The target is a neutral zinc metallopeptidase from Alphaproteobacteria: MARKIANAPSTAEMEAMARTALDRLPGRFTAQMGEIVLLVEEWPDKALLEGFGIENPLGLTGVYEGLPLTERSIEHSGTMPDRIRLFRRPILDEWAERGNETLEHLVAHVVIHEVGHHFGLSDEDMHALEDMAG

The starting binder is a nanobody (VHH): DVQLVESGGGLVQAGGSLRLSCAASGFTFNKYTMYWGRQAPGKGREWVSFIRHSGSLTAYASSVKGRFTISRDNAKNTLYLQMNNLKPEDTALYYCAKGYVSISIDSPDSWGQGTQVTVSS

Structure prediction before any mutation:
């Protein structure tokens, strides 16, 4: 479906979807997050893929980068902000293959999964956050 | 409720082969990316492989690439891991997991209890 790629949301549109998902997280989670930089890139870079041991770039839809909560002081270390990096082409490839889900819903799940992974949330908390997305 | 039941583990000599299975129920299997992970004694959990919901994309950890093959049968709701040329360092509890998209394996929605694989030299 070559036409779908030409009409696919831009990196800026995907960034807006991801920002919306972050803004809707419950306050108990956002109180721990501090400032987060959201980036949408076309593809994961080679160094990142090598770090995960992934050879096919379509296999990595996003990543959370930042210090684990256990390594930072309570809420103001003065360090660089945490980053969520989303990879547009892998996300669009997953979305097109699924075929019956809005891109907004898929992007929300990617963002929530990365936040949950980083904060070490319980399975119950992860399921609750994922249910909000969908 | 979601159930993932692994089988096919056992004791095998180095250089041998095993085929693991994961029987899935309680969810629409063909809508989810499926994973194999493992945990060796004294080590953290390690992802091994994943396969997209349709089977169109597979990926492998570098330690197992070329030796392991992930597959799925969506008609039978079953995930497989063919393990060839096994090495002592492959000794671990192997578990399957259900995810939503192709991202980190550290936070899957659900996972099984695992099946033990022991490779003797």
């Amino acid at each position: 479906m070559a036409r779908k790629i030409a009409n696919a949301p831009s990196t800026a549109e995907m960034e807006a979807m991801a920002r919306t998902a972050l803004d809707r997280l419950p306050g108990r989670f956002t109180a721990q997050m501090g400032e987060i930089v959201l980036l949408v890139e076309e593809w994961p870079d080679k160094a990142l893929l090598e770090g995960f041991g992934i050879e096919n770039p379509l296999g990595l839809t996003g990543v959370y980068e930042g210090l684990p909560l256990t390594e930072r002081s309570i809420e103001h270390s003065g360090t660089m902000p945490d980053r969520i990096r989303l990879f547009r082409r892998p996300i669009l490839d997953e979305w097109a293959e699924r075929g019956n889900e809005t891109l907004e819903h898929l992007v929300a799940h990617v963002v929530i999964h990365e936040v949950g992974h980083h904060f070490g949330l319980s399975d119950e908390d992860m399921h609750a956050l994922e249910d909000m997305a969908g | 409720d979601v159930q993932l039941v692994e089988s096919g583990g056992g004791l095998v000599q180095a250089g041998g082969s095993l085929r693991l299975s994961c029987a899935a129920s309680g969810f629409t299997f063909n809508k989810y990316t499926m994973y194999w992970g493992r945990q060796a004694p004294g080590k953290g959990r390690e992802w091994v492989s994943f396969i997209r919901h349709s089977g169109s994309l597979t990926a492998y950890a570098s330690s197992v690439k070329g030796r392991f093959t992930i597959s799925r049968d969506n008609a039978k709701n079953t995930l497989y891991l063919q393990m060839n040329n096994l090495k002592p360092e492959d000794t671990a509890l192997y578990y399957c997991a259900k995810g939503y998209v192709s991202i980190s394996i550290d936070s899957p929605d659900s996972w099984g209890q695992g099946t033990q694989v022991t490779v003797s030299s």

Numbering runs sequentially along each chain, not by an antibody scheme. The target's site includes a stretch with hydrophobic F52, I54 and L58, a helix bearing acidic D93, E94 and E97, and another presenting L106, H109, H113 and H117.

Every structure and outcome here is a computer prediction, with nothing measured in a lab. Each step mutates the best design so far, called the reference, and only improvements are carried forward.

Step 1. What does S102T do in CDR3, where the serine's backbone hydrogen-bonds to target T61?

Result: The mutation is predicted to be harmless, with no gain. Threonine keeps the bond, probably because it needs only the backbone.

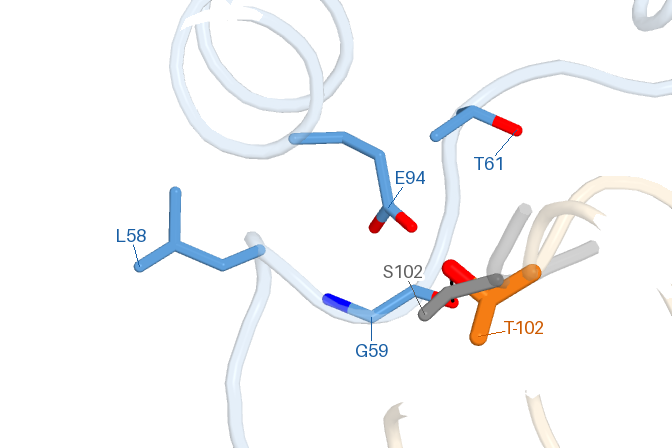
S102T beside target L58, G59, T61 and E94, with the old side chain gray, the new one orange and target residues blue. Each close-up shows one of several predicted models, with close polar atoms joined by dashes; the discussion ignores those that don't recur across predictions.

Step 2. CDR2's H53 rests against target R98. How does the larger ring of H53W fare?

Result: By the model, binding is about as likely as before. Tryptophan lies against target E97 and R98 and hydrogen-bonds to E94, but the added contacts bring no clear benefit.

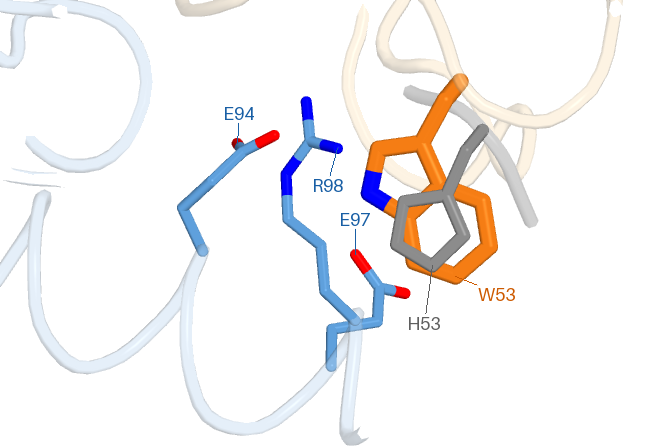
H53W with target E94, E97 and R98.

Step 3. What about H53T, Y100R, S102N and D106Q together? On the target, binder H53 touches R98, S102 bonds to T61 and D106 grazes H117. Binder Y100 sits against target R98, L106 and H109 and hydrogen-bonds to E101.

Result: The variant is expected to be a far weaker binder and cannot be placed reliably. Putting arginine beside positive target R98 may contribute, though no mutation is isolated.

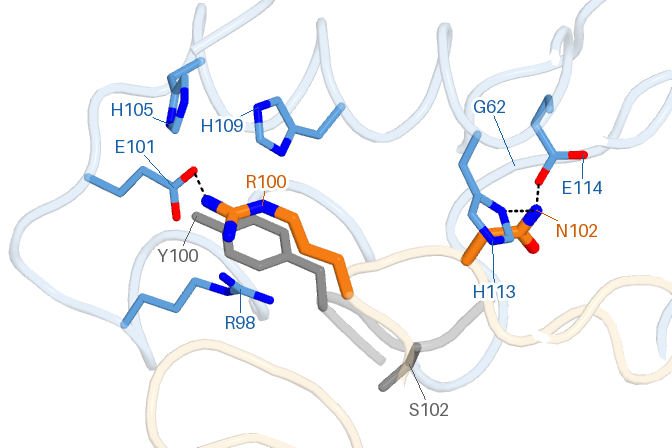
Y100R and S102N with target residues including R98, E101 and H109.

Step 4. How do H53R, S54H, Y100Q and I103N compare? Besides binder H53 and Y100, these replace S54, which hydrogen-bonds to target E97, and I103, which skims target G59, T61 and G62.

Result: The set is predicted to be very harmful, leaving the binding geometry uncertain. Losing the tyrosine ring is again one possible cause.

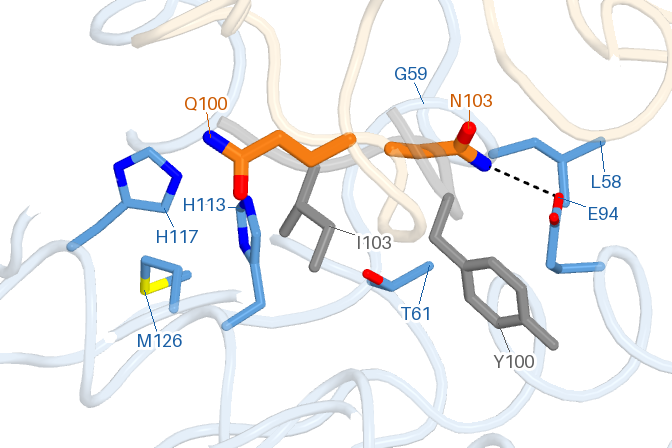
I103N and Y100Q with target residues including T61, E94 and H113.

Step 5. CDR3's I105 has no consistent target contact. What happens with I105P?

Result: This is expected to be a stronger binder and becomes the reference. Proline settles against target F52 and I54, binder S104 also reaches F52, and binder R52 gains a hydrogen bond to the backbone of target L58. Proline restricts the backbone, so it may hold the loop against this hydrophobic patch.

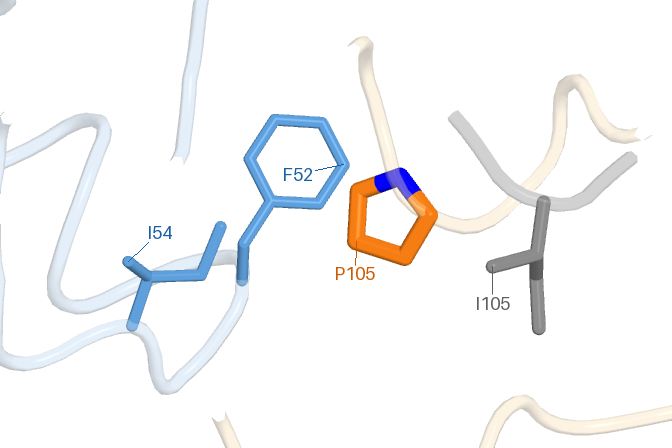
I105P with target F52 and I54.

Step 6. Beyond that backbone bond, CDR2's R52 forms salt bridges with target D93 and E97 and leans on E94. What does R52N do?

Result: The model finds binding far less likely and offers no dependable arrangement. Short, neutral asparagine probably cannot replace a long positive side chain among these acids.

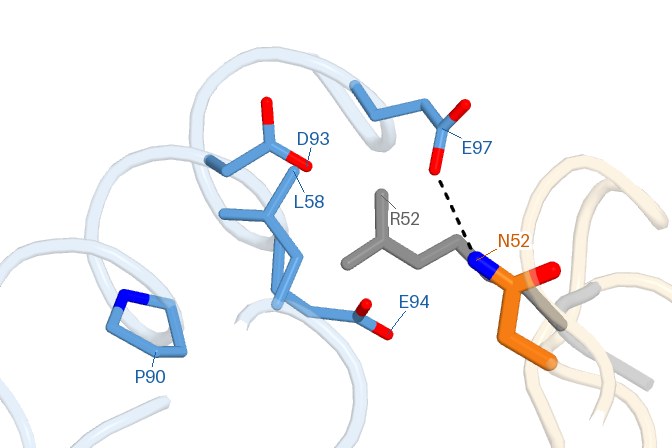
R52N with target L58, P90, D93, E94 and E97.

Step 7. What if CDR3 takes Y100R, S102D, S104G and D106G? Binder Y100 lies among target R98, E101, H105, L106 and H109. Binder S102 meets target G59 and T61, S104 touches target F52, and D106 hydrogen-bonds to target H117.

Result: A much weaker binder is expected, with no trustworthy placement. The lost ring, an acid near target E94 and two flexible glycines could each contribute.

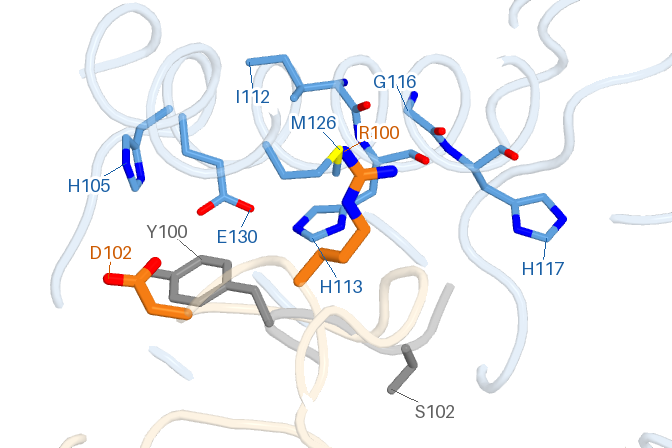
Y100R and S102D, overlaid on the reference's pose, with target residues including H105, H113 and E130.

Step 8. How do H53F, S54G, S104R and P105L fare? Binder H53 touches target E97 and R98, and S54 bonds to E97. Binder S104 and P105 share target F52, with the proline also on I54.

Result: Together they are predicted to be harmful. Phenylalanine keeps the histidine's contacts and arginine forms a salt bridge with target E114, but glycine loses the E97 bond and leucine only brushes target F52. These losses may outweigh the new bridge.

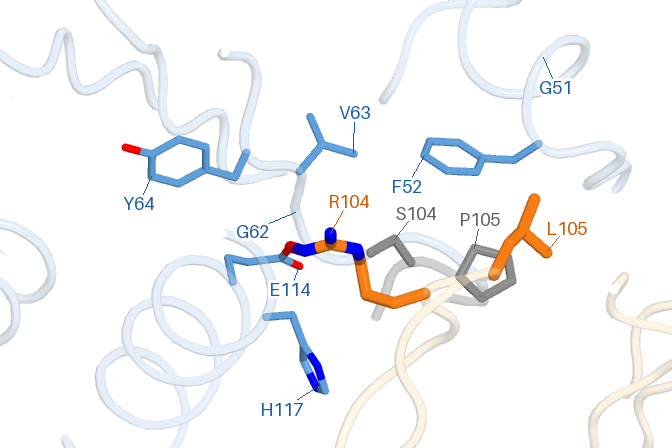
S104R and P105L with target residues including F52, E114 and H117.

Step 9. Binder D106 rests on target H117 and hydrogen-bonds to it. What comes of removing its charge with D106N?

Result: Predicted binding is essentially unchanged. Asparagine leaves H117 and grazes target F52, while the backbone of binder S107 gains a bond to target H113, perhaps compensating.

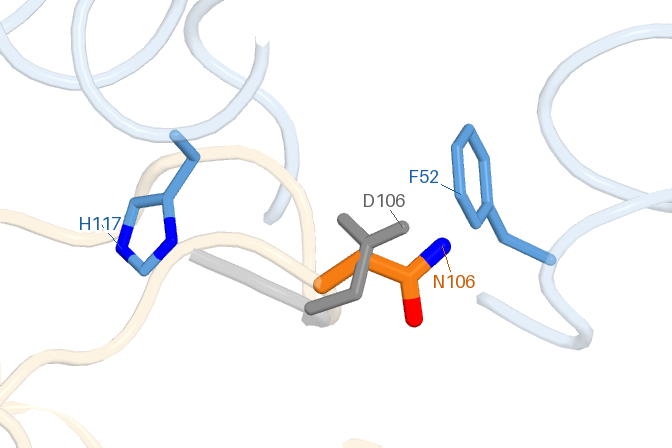
D106N with target F52 and H117.

Step 10. What does R52W do where the binder's arginine pairs with target D93 and E97?

Result: It is predicted to be severely harmful, and no convincing complex emerges. Tryptophan is large but uncharged, suggesting that size alone does not satisfy this acidic patch.

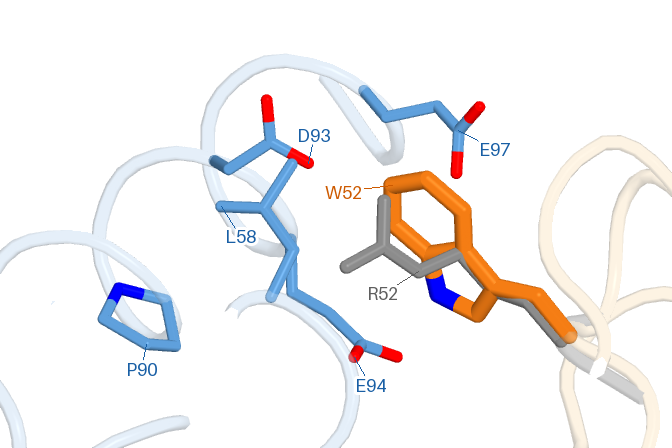
R52W, overlaid on the reference's pose, with target residues including D93, E94 and E97.

Step 11. What follows from K31M, Y100L, D106G and D109S? Alongside binder Y100 and D106, these alter CDR1's K31, whose backbone bonds to target R98, and D109, which bonds to target H113 near the like-charged E130.

Result: Binding is much less likely, by the model. Methionine keeps the backbone bond and serine bonds to target E130, but glycine hardly reaches H117. Leucine sits on target H113 and E130, away from the tyrosine's partners, and binder V101 loses target E94. CDR3 may have shifted unfavorably.

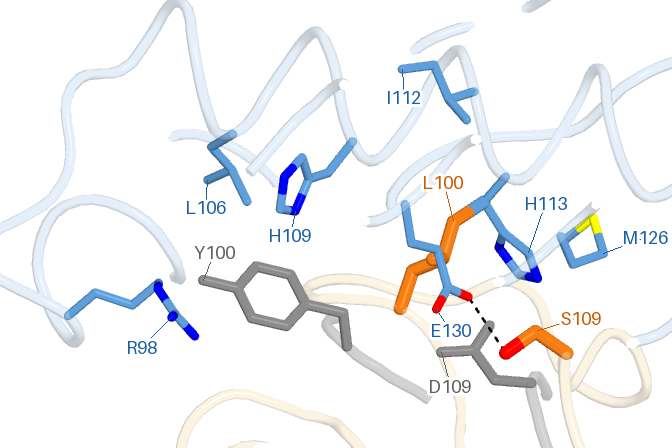
Y100L and D109S with target residues including L106, H113 and E130.

Step 12. How does R52L fare in place of the binder arginine that bridges target D93 and E97?

Result: This is expected to be a far weaker binder, with its position unresolved. The likely reason is that leucine's side chain offers the acids neither charge nor hydrogen bonds.

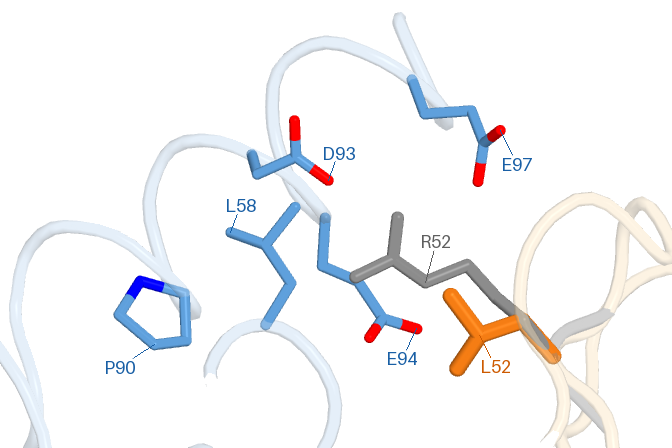
R52L, overlaid on the reference's pose, with target residues including D93, E94 and E97.

Step 13. And R52K, which keeps a positive charge facing those same target acids?

Result: Lysine is predicted to be harmful, though less so than the uncharged replacements. It forms salt bridges with target D93, E94 and E97 but lacks the bond to the L58 backbone. Charge seems to do part of the job, and arginine's broad, hydrogen-bonding tip may do the rest.

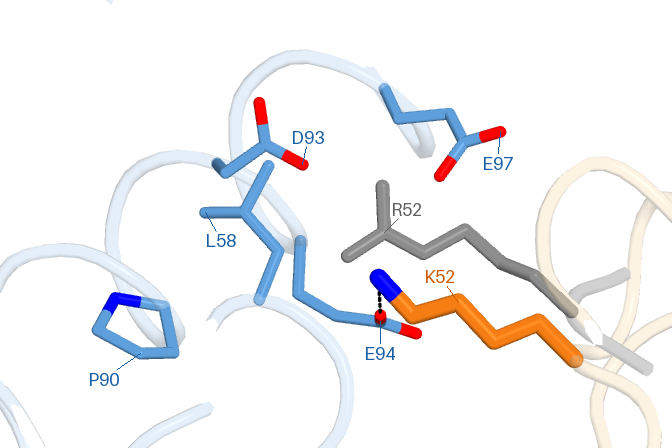
R52K with target L58, P90, D93, E94 and E97.

Step 14. What about R52L, H53E, P105L and D109S? In order, the old residues contact the target's acidic patch, E97 and R98, F52 and I54, and H113.

Result: The model rates this variant far less likely to bind and cannot seat it with confidence. R52L alone has a similar effect, so the others' roles are unclear.

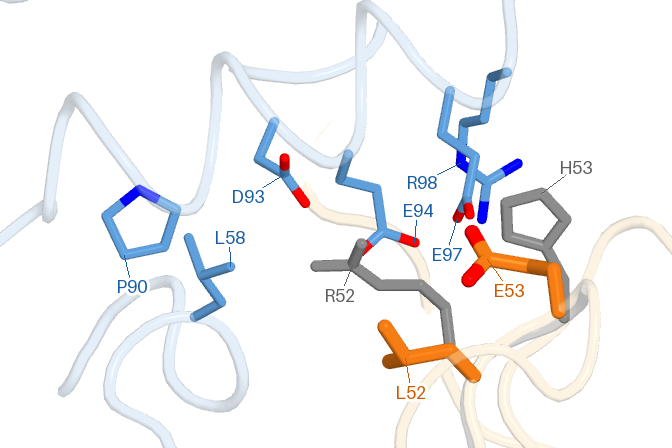
R52L and H53E, overlaid on the reference's pose, with target residues including D93, E97 and R98.

Step 15. Binder F50 lies on target I54 and G59, S54 and S56 bond to target E97, and D106 bonds to target H117. What do F50Y, S54D, S56H and D106N do?

Result: The combination is predicted to be very harmful, with no reliable contacts to read. D106N is tolerated alone, so suspicion falls on CDR2, where aspartate might repel target E97 and the larger side chains might crowd the interface.

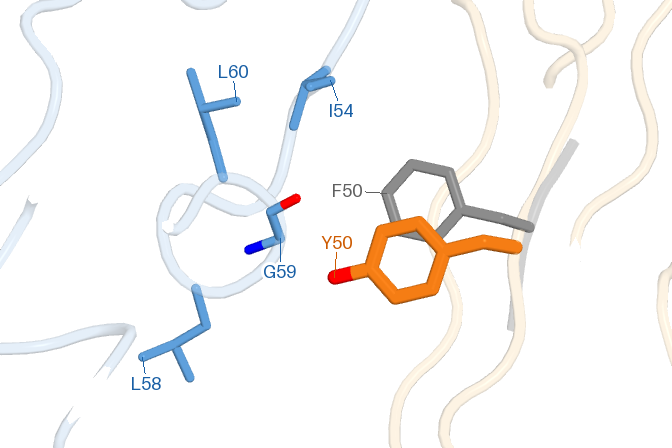
F50Y with target I54, L58, G59 and L60.

Step 16. Binder S56 hydrogen-bonds to target E97. What does the extra methyl of S56T change?

Result: It is expected to bind about as well as the reference. Threonine keeps the bond and also rests against E97, suggesting that either small hydroxyl side chain fits.

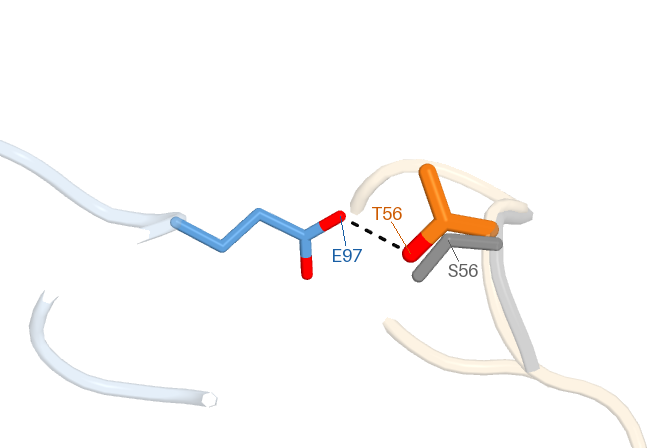
S56T with target E97.

Step 17. How do H53F, S102T, S107A and P108A fare together? Binder H53 touches target E97 and R98, S102 meets target G59 and T61, S107 rests on target H117, and P108 has no lasting contact.

Result: The set is predicted to be helpful and becomes the reference. Phenylalanine covers target E94, E97 and R98, and threonine adds hydrogen bonding to E94. Binder A107 touches target H113 and H117, its backbone bonding to H113, while A108 still has no steady partner. Binder R52 loses its bond to target L58, so that bond appears dispensable. A closer fit along both helices may explain the gain, but no single mutation can take credit.

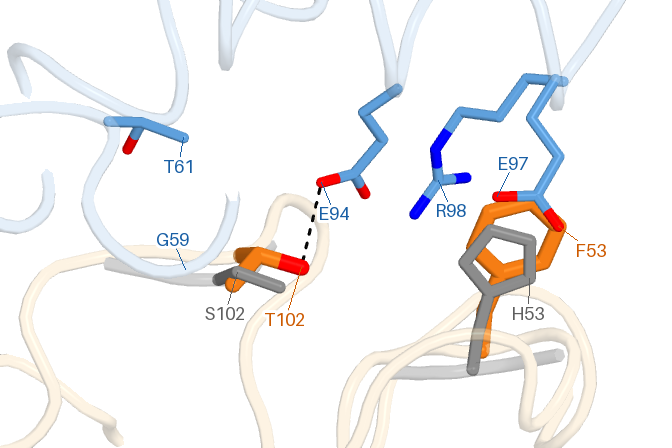
S102T and H53F with target G59, T61, E94, E97 and R98.

Step 18. CDR3's G99 makes no regular contact with the target. What does G99A do?

Result: Binding is more likely, by the model, and the mutation is kept. Alanine touches target H113. Binder R45 and S110 now engage target D123 and binder D109 bonds to target H127, although binder W47 loses a bond to target F52 and binder F53 leaves target E94. The methyl may fill a small gap and steady the loop.

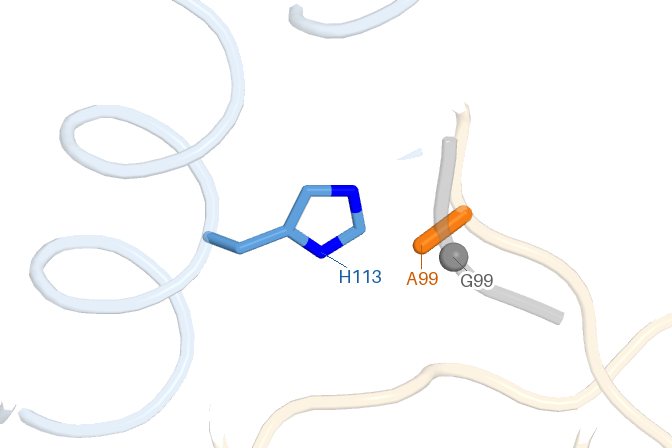
G99A with target H113.

The best design overall carries H53F, G99A, S102T, I105P, S107A and P108A, and is expected to be a far stronger binder than the start: DVQLVESGGGLVQAGGSLRLSCAASGFTFNKYTMYWGRQAPGKGREWVSFIRFSGSLTAYASSVKGRFTISRDNAKNTLYLQMNNLKPEDTALYYCAKAYVTISPDAADSWGQGTQVTVSS

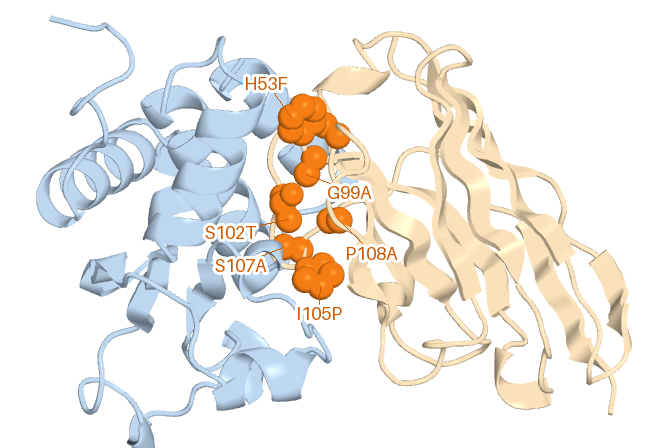
The final complex, with the target pale blue, the binder pale orange and side chains that differ from the start as orange spheres.

So what does this target want? The predictions most clearly favor arginine at binder position 52, facing target D93, E94 and E97. Around it, they favor small hydroxyl side chains at 54 and 56 for target E97, and accept histidine, tryptophan or phenylalanine at 53 against target R98.

In CDR3, single mutations support proline at 105 against target F52 and I54, and alanine at 99 against target H113. The favored design also sets binder Y100 and V101 against target L106 and H109, and uses serine or threonine at 102 for a backbone bond to target T61. Every variant lacking Y100 is predicted to bind far more weakly, though each carries other mutations too.

The predictions argue against any uncharged replacement tried for binder R52, and even against lysine. More tentatively, they warn against giving up the tyrosine at 100, the proline at 105 or the hydroxyls that face target E97.